The site on this DUF493 domain-containing protein from Bacteroidota posed a mixed chemical problem: nonpolar side chains from its strands, a helix and its C-terminal tail lay among lysines, arginines and backbone polar groups. A binder had to cover the former without stranding the latter away from water.

Target sequence: MLSDEVKERLRQRLDQVHEWPSVYMFKFILEPDADRLEAVTALFPPEAERLRKYSTSGKYLSLTFTEVMMSAGDVVERYDRASAIPGLIVL

Starting antibody Fv: VH: EVQLVQSGAEVKKPGSSVKVSCKASGGTLNNYIVSWVRQAPGQGLEWMGGIIVGFEMINYAQKFQGRVTITADESTSTAYMELSSLRSEDTAVYYCARSGELFEGGPSWGQGTLVTVSS VL: NFMLTQPHSVSESPGKTVTISCTRSSGDIRLHYVYWYQQRPGSAPTTVIYRKVQRPSGVPDRFSGSIDSSSNSASLTISGLKTEDEADYYCQSEDIIDDIYVFGGGTKLTVL

Backbone model:
């Protein structure tokens, strides 16, 4: 969970530079397992997933999503929800 | 603030290889992207490749595919770039850069390593 | 594969504002991170903008980044120009599908 201070700082920075609505990219790294994969993919509509790339051994997974976001607040809320998923690295 | 310290300048002959190191202090490379970028004399910056340290994810620019090898040692917080089959046009300053935190700071750059390829 | 095009040079007087453009040749620039680096003569680059528009701690707020989707370009704006801002400026962006990065050709800023 992100602190209120971090969320407000990110919201302000996003508003300084984005016109909304805007296409926004989210990129994650994780050790895959069924529950973690379900948790992260549930954060997004099905059509948002752009890339699913496994490491050579298959131990790690890179996921990339793009979505039209209507506000900085929506972006921040998405990151806050993602922060609750254990073992998820945000890029 | 993380500091990236690179190995010293090298003079190499054509056909040989060079391995440049990039050590983090005041921070870690683990879970970050480390990129290698070069700059020939009087030229712009050129991305060579990068590694997501700890995740076995390495990507190379097509131009360097087959000649460059990027690795990292998590225990020593050190990344490496090895360029083989050196030619005179490989004379350049080679930089490492570590990605920043999502919400704080951007990439941090090493001081650069001059590699001179001459016969 | 894509290119980032920057003007070769720009110049402006101290105290004024300059804008350096960075145009992406293919792919929607909004789908990709954009970075801006400052390189003073004889020095390593330093980051002035990352992830499109974010400014690292310690970078003055007179440096700002923006995106213009209609021209598929990013811009670095430097207001209140100081002589110490004289440097080369590079944009960089990525292709998220291939996880590769490309630099623009660089822009020499002269502060006269």

All structures and changes in binding were computed, and none was checked by experiment. Each round applied one or more swaps to the incumbent, the best design so far. Numbering is sequential along each chain, and antibody residues are labelled heavy-chain or light-chain.

## Round 1: heavy-chain 55

The swap was heavy-chain phenylalanine 55 to valine, in CDR-H2, where the ring rested against target Ile29, Tyr60 and Ile89. The variant was predicted to bind as strongly as the incumbent and was not kept. Valine retained the first two contacts, while heavy-chain Asn31 reached target Ile89, perhaps compensating.

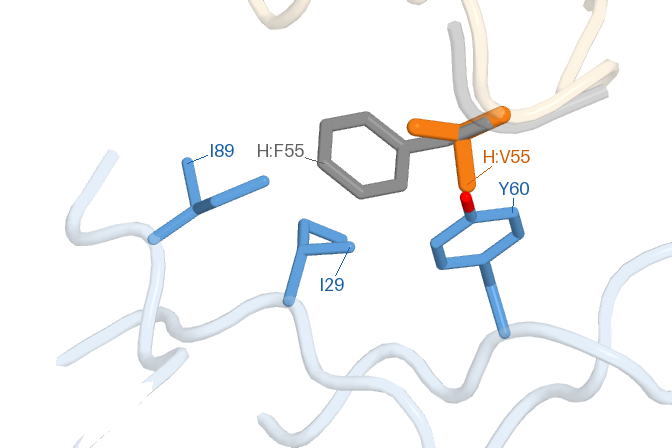
Heavy-chain phenylalanine 55 (gray) to valine (orange), with target Ile29, Tyr60 and Ile89 in blue. The close-ups each come from a single predicted structure, whose polar contacts are dashed; the description keeps to bonds found in a majority of the models.

## Round 2: heavy-chain 103

Heavy-chain phenylalanine 103 to valine replaced a CDR-H3 ring touching target Leu2, Leu10 and Tyr79. Carrying it, the binder was essentially unchanged in predicted binding, and the incumbent stayed. Valine made no lasting contact, and heavy-chain Glu104 lost its salt bridge to target Arg9, suggesting that these interactions contributed little.

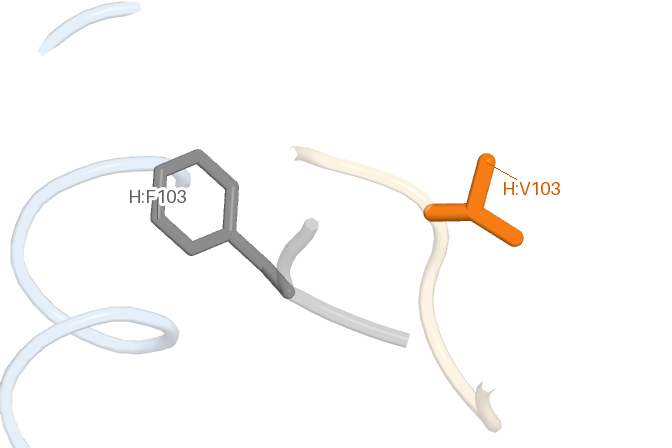
Heavy-chain phenylalanine 103 to valine, with the old binder overlaid on the new pose and no target residue near enough to draw.

## Round 3: light-chain 54

Light-chain glutamine 54 to asparagine shortened a CDR-L2 amide that grazed target Leu10 and Arg13. The variant was predicted to perform on par with the incumbent and was set aside. Asparagine brushed target Arg13 and Val17, apparently trading one marginal contact for another.

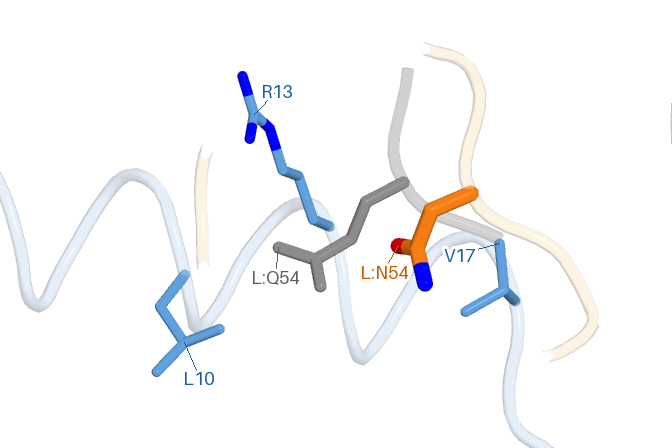
Light-chain glutamine 54 to asparagine, with target Leu10, Arg13 and Val17.

## Round 4: light-chain 33

Light-chain tyrosine 33 to phenylalanine altered a CDR-L1 residue that lay against target Met25 and hydrogen-bonded to the backbone of target Leu91. The computed outcome was no real change in binding, so tyrosine stayed. Phenylalanine lost the hydrogen bond but still met target Met25, implying that the hydroxyl was dispensable.

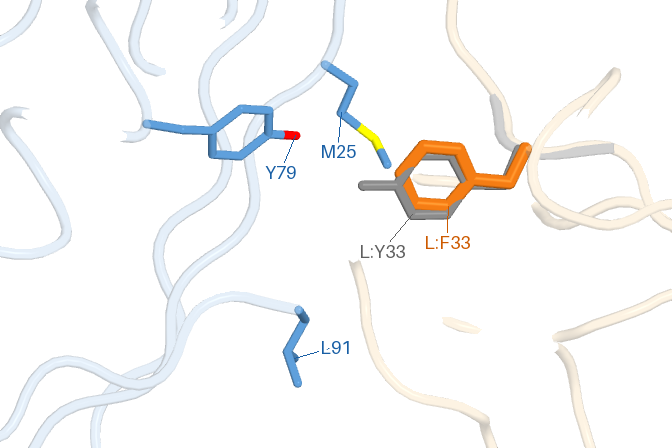
Light-chain tyrosine 33 to phenylalanine, with target Met25, Tyr79 and Leu91.

## Round 5: heavy-chain 102 and light-chain 96

Heavy-chain leucine 102 to tryptophan (CDR-H3) came with light-chain isoleucine 96 to arginine (CDR-L3). The leucine had touched target Tyr79 and Val90, and the isoleucine target Met25 and Thr64. The variant was predicted to bind far more strongly and became the incumbent.

Tryptophan kept leucine's partners and added target Leu91. Arginine lay along target Met25 and Lys27, hydrogen-bonded to the backbones of target Met25 and Leu91, and formed a backbone hydrogen bond with target Lys27. Heavy-chain Glu104 also gained a salt bridge to target Arg13. Arginine's long stem and multiple donors plausibly suited the gap between strand and tail, but this round could not separate the swaps.

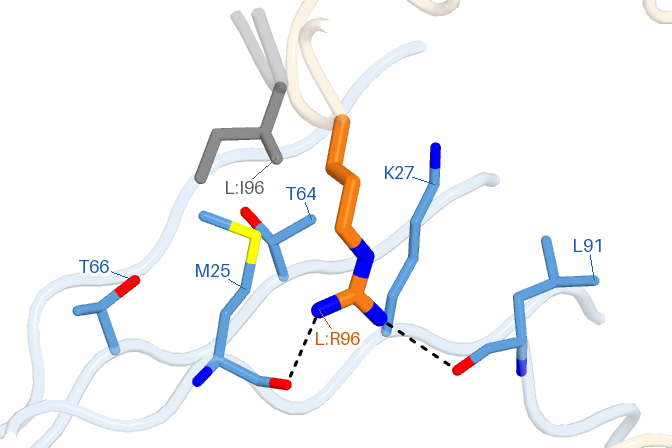
Light-chain isoleucine 96 to arginine, with target Met25, Lys27, Thr64, Thr66 and Leu91.

## Round 6: light-chain 50

Light-chain tyrosine 50 to threonine changed a framework residue without persistent target contact. Carrying it, the binder was about unchanged in modelled binding, and the incumbent stood. Threonine likewise stayed clear of the target, which probably explained the tolerance.

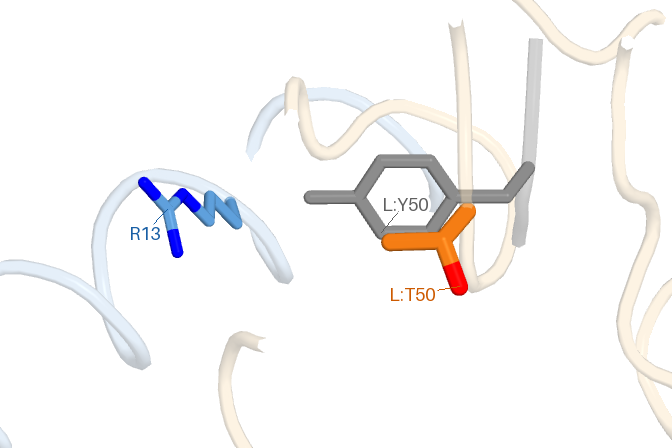
Light-chain tyrosine 50 to threonine, with target Arg13.

## Round 7: light-chain 33

Light-chain tyrosine 33 to leucine replaced a ring that now only skimmed target Leu91. The variant was predicted to perform worse than the incumbent and was dropped. Leucine held no contact, and losses elsewhere included that between heavy-chain Trp102 and target Leu91. Since phenylalanine had been tolerated, the ring may have supported neighboring loops.

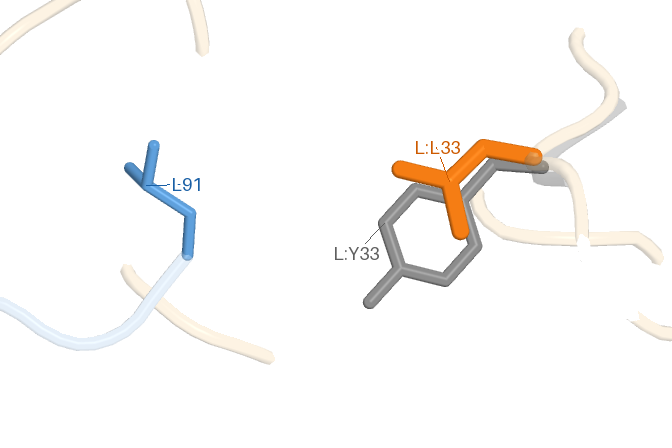
Light-chain tyrosine 33 to leucine, with target Leu91.

## Round 8: heavy-chain 103

Heavy-chain phenylalanine 103 to alanine truncated a residue that now touched target Val6 and hydrogen-bonded through its backbone to target Arg13. The predicted outcome was no real change in binding, and phenylalanine remained. Alanine lost both contacts, while heavy-chain Glu101 and Trp102 gained interactions with the target's tail, possibly offsetting the loss.

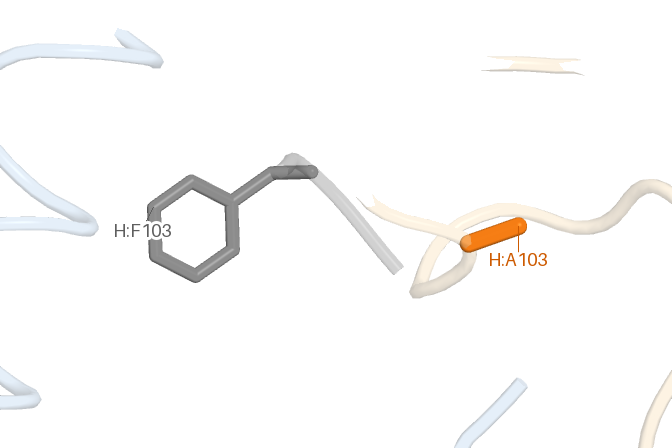
Heavy-chain phenylalanine 103 to alanine, with the old binder overlaid on the new pose and no target residue near enough to draw.

## Round 9: heavy-chain 55 and 103

Heavy-chain phenylalanine 55 to methionine was paired with heavy-chain phenylalanine 103 to isoleucine. The former position contacted target Ile29, Tyr60 and Ile89, and the latter target Val6 and Arg13. The variant was predicted to bind less strongly than the incumbent and was discarded. Both replacements kept those contacts, although heavy-chain Glu56 came away from target Tyr60. This hardly explained the decline, and neither swap could be singled out.

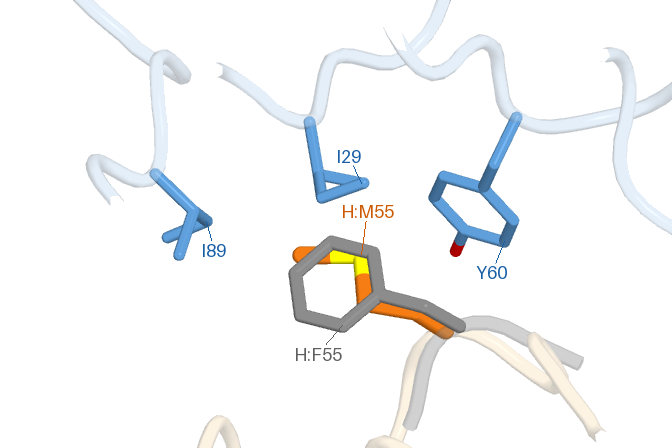
Heavy-chain phenylalanine 55 to methionine, with target Ile29, Tyr60 and Ile89.

## Round 10: heavy-chain 104

Heavy-chain glutamate 104 to aspartate shortened a CDR-H3 acid that formed salt bridges with target Arg9 and Arg13. Carrying it, the binder was effectively unchanged in predicted binding, so glutamate stayed. Aspartate paired only with target Arg9, suggesting that the other bridge added little.

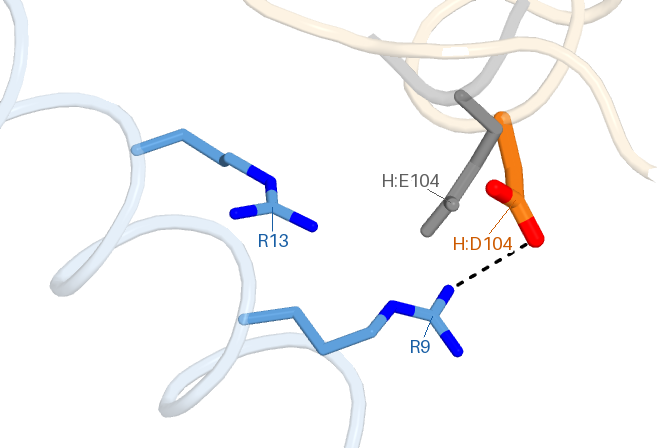
Heavy-chain glutamate 104 to aspartate, with target Arg9 and Arg13.

## Round 11: light-chain 31

Light-chain leucine 31 to tyrosine enlarged a CDR-L1 residue seated on target Val23, Tyr24, Met25 and Thr66. In the model, the variant performed worse than the incumbent and was not kept. Tyrosine reached only target Val23, so its rigid ring probably fitted this strand surface less closely.

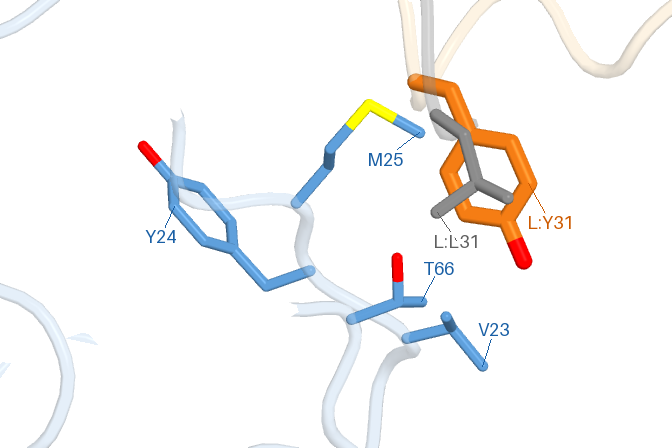
Light-chain leucine 31 to tyrosine, with target Val23, Tyr24, Met25 and Thr66.

## Round 12: light-chain 97

Light-chain isoleucine 97 to leucine reshaped a CDR-L3 residue touching target Met25, Leu51 and Thr64. The computed outcome was no real change in binding, leaving the incumbent in place. Leucine kept those partners and gained a backbone hydrogen bond to target Lys53, while heavy-chain Asn59 and light-chain Asp98 lost their bonds to it. Either isomer seemed to cover the patch.

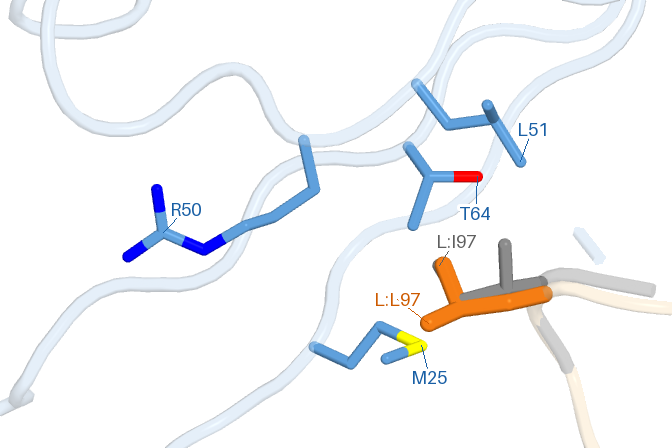
Light-chain isoleucine 97 to leucine, with target Met25, Arg50, Leu51 and Thr64.

## Round 13: light-chain 54

Light-chain glutamine 54 to glutamate put a charge on a residue lying against target Arg13. The variant was predicted to bind as strongly as the incumbent and was set aside. Glutamate formed a salt bridge with that arginine, but heavy-chain Phe103 and Glu104 lost their bonds to it, so the arginine may merely have changed partners.

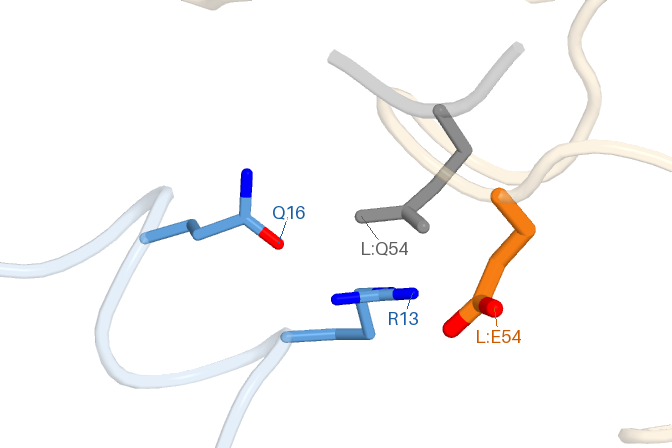
Light-chain glutamine 54 to glutamate, with target Arg13 and Gln16.

## Round 14: heavy-chain 55

Heavy-chain phenylalanine 55 to lysine replaced the ring beside target Ile29, Tyr60 and Ile89. Carrying it, the binder was improved in predicted binding and became the incumbent. Lysine kept the same partners, presumably through its hydrocarbon stem, and among several shifts elsewhere heavy-chain Met57 gained contact with target Ile29. The contacts did not clearly explain why lysine was preferred.

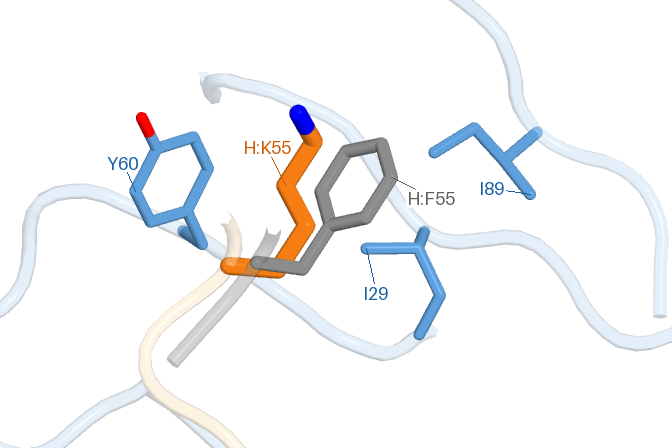
Heavy-chain phenylalanine 55 to lysine, with target Ile29, Tyr60 and Ile89.

## Round 15: light-chain 33

Light-chain tyrosine 33 to proline replaced a residue that now leaned on target Leu91 and hydrogen-bonded to its backbone. The variant was predicted to perform worse than the incumbent and was dropped. Proline made no stable contact. As with leucine, the missing aromatic ring was a likely cause, though proline might also have strained the loop.

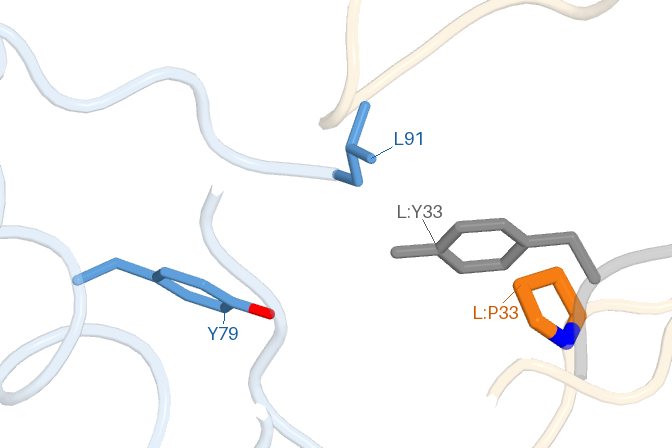
Light-chain tyrosine 33 to proline, with target Tyr79 and Leu91.

## Round 16: light-chain 54

Light-chain glutamine 54 to aspartate placed a short acid where the amide met target Arg13. The predicted outcome was no real change in binding, and glutamine stayed. Aspartate touched the same arginine without a salt bridge, consistent with a permissive peripheral position.

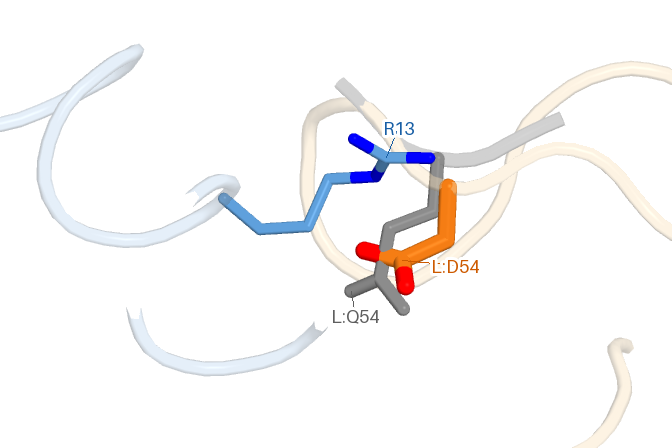
Light-chain glutamine 54 to aspartate, with target Arg13.

## Round 17: heavy-chain 102

Heavy-chain tryptophan 102 to leucine restored the starting residue where the indole contacted target Leu2, Tyr79 and Val90. The variant was predicted to bind more strongly and became the incumbent. Leucine retained target Tyr79 and Val90 and formed a backbone-to-backbone hydrogen bond with the latter. Heavy-chain Glu101 also bonded to that backbone, and heavy-chain Ile33 reached target Leu91. The smaller side chain may have let CDR-H3 settle closer to the tail.

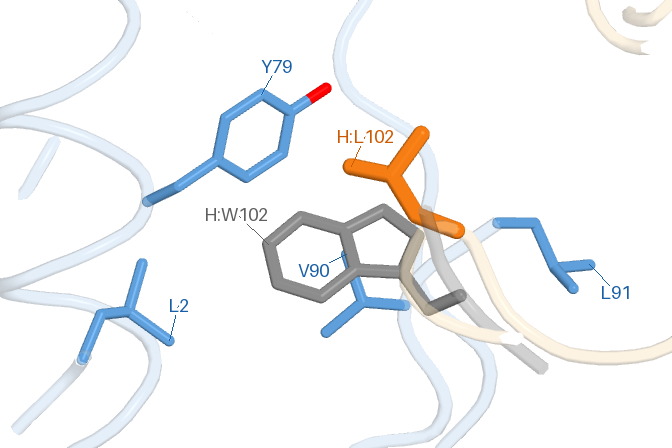
Heavy-chain tryptophan 102 to leucine, with target Leu2, Tyr79, Val90 and Leu91.

## Round 18: heavy-chain 57

Heavy-chain methionine 57 to leucine altered a CDR-H2 residue spanning target Ile29, Ser55, Tyr60, Leu61 and Ser62. Carrying it, the binder was about unchanged in computed binding, so methionine remained. Leucine touched only target Ile29 and Ser55, suggesting that the wider reach mattered little.

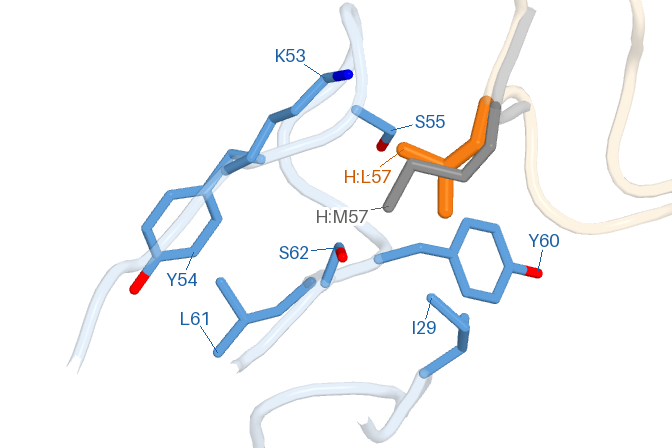
Heavy-chain methionine 57 to leucine, with target Ile29, Lys53, Tyr54, Ser55, Tyr60, Leu61 and Ser62.

## The resulting design

The best design, from round 17, was predicted to bind far better than the start. It differed only by heavy-chain phenylalanine 55 to lysine and light-chain isoleucine 96 to arginine.

Final sequence: VH: EVQLVQSGAEVKKPGSSVKVSCKASGGTLNNYIVSWVRQAPGQGLEWMGGIIVGKEMINYAQKFQGRVTITADESTSTAYMELSSLRSEDTAVYYCARSGELFEGGPSWGQGTLVTVSS VL: NFMLTQPHSVSESPGKTVTISCTRSSGDIRLHYVYWYQQRPGSAPTTVIYRKVQRPSGVPDRFSGSIDSSSNSASLTISGLKTEDEADYYCQSEDRIDDIYVFGGGTKLTVL

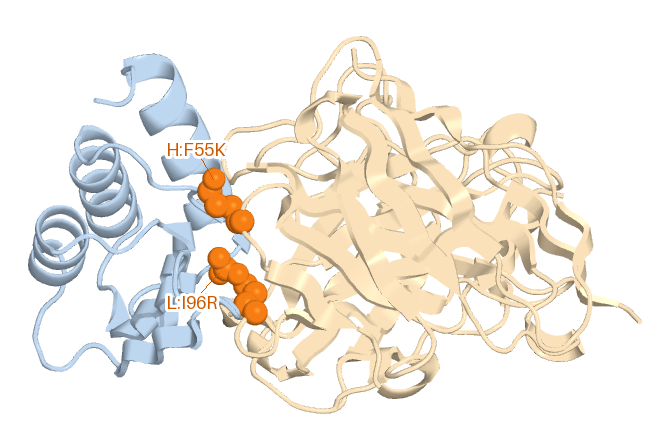
The final complex, with the target pale blue, the binder pale orange and side chains differing from the start as orange spheres.

The predictions favored a long hydrogen-bond donor, arginine, at light-chain 96, linking the backbones of target Met25 and Leu91. That swap was never tested alone, but the advantage survived reversal of its companion. They also favored leucine over tryptophan at heavy-chain 102 beside target Val90, lysine at heavy-chain 55, an aromatic ring at light-chain 33, and leucine at light-chain 31 on the strand surface. Light-chain Asp99 paired with target Lys27 and Lys53 in both the starting and final designs, but was never varied.

Heavy-chain 57, 103 and 104 and light-chain 50, 54 and 97 tolerated the single swaps tried, and adding acids near target Arg13 brought no predicted benefit. The predictions argued against removing the ring at light-chain 33, placing bulky tyrosine at light-chain 31, and combining heavy-chain Met55 with heavy-chain Ile103.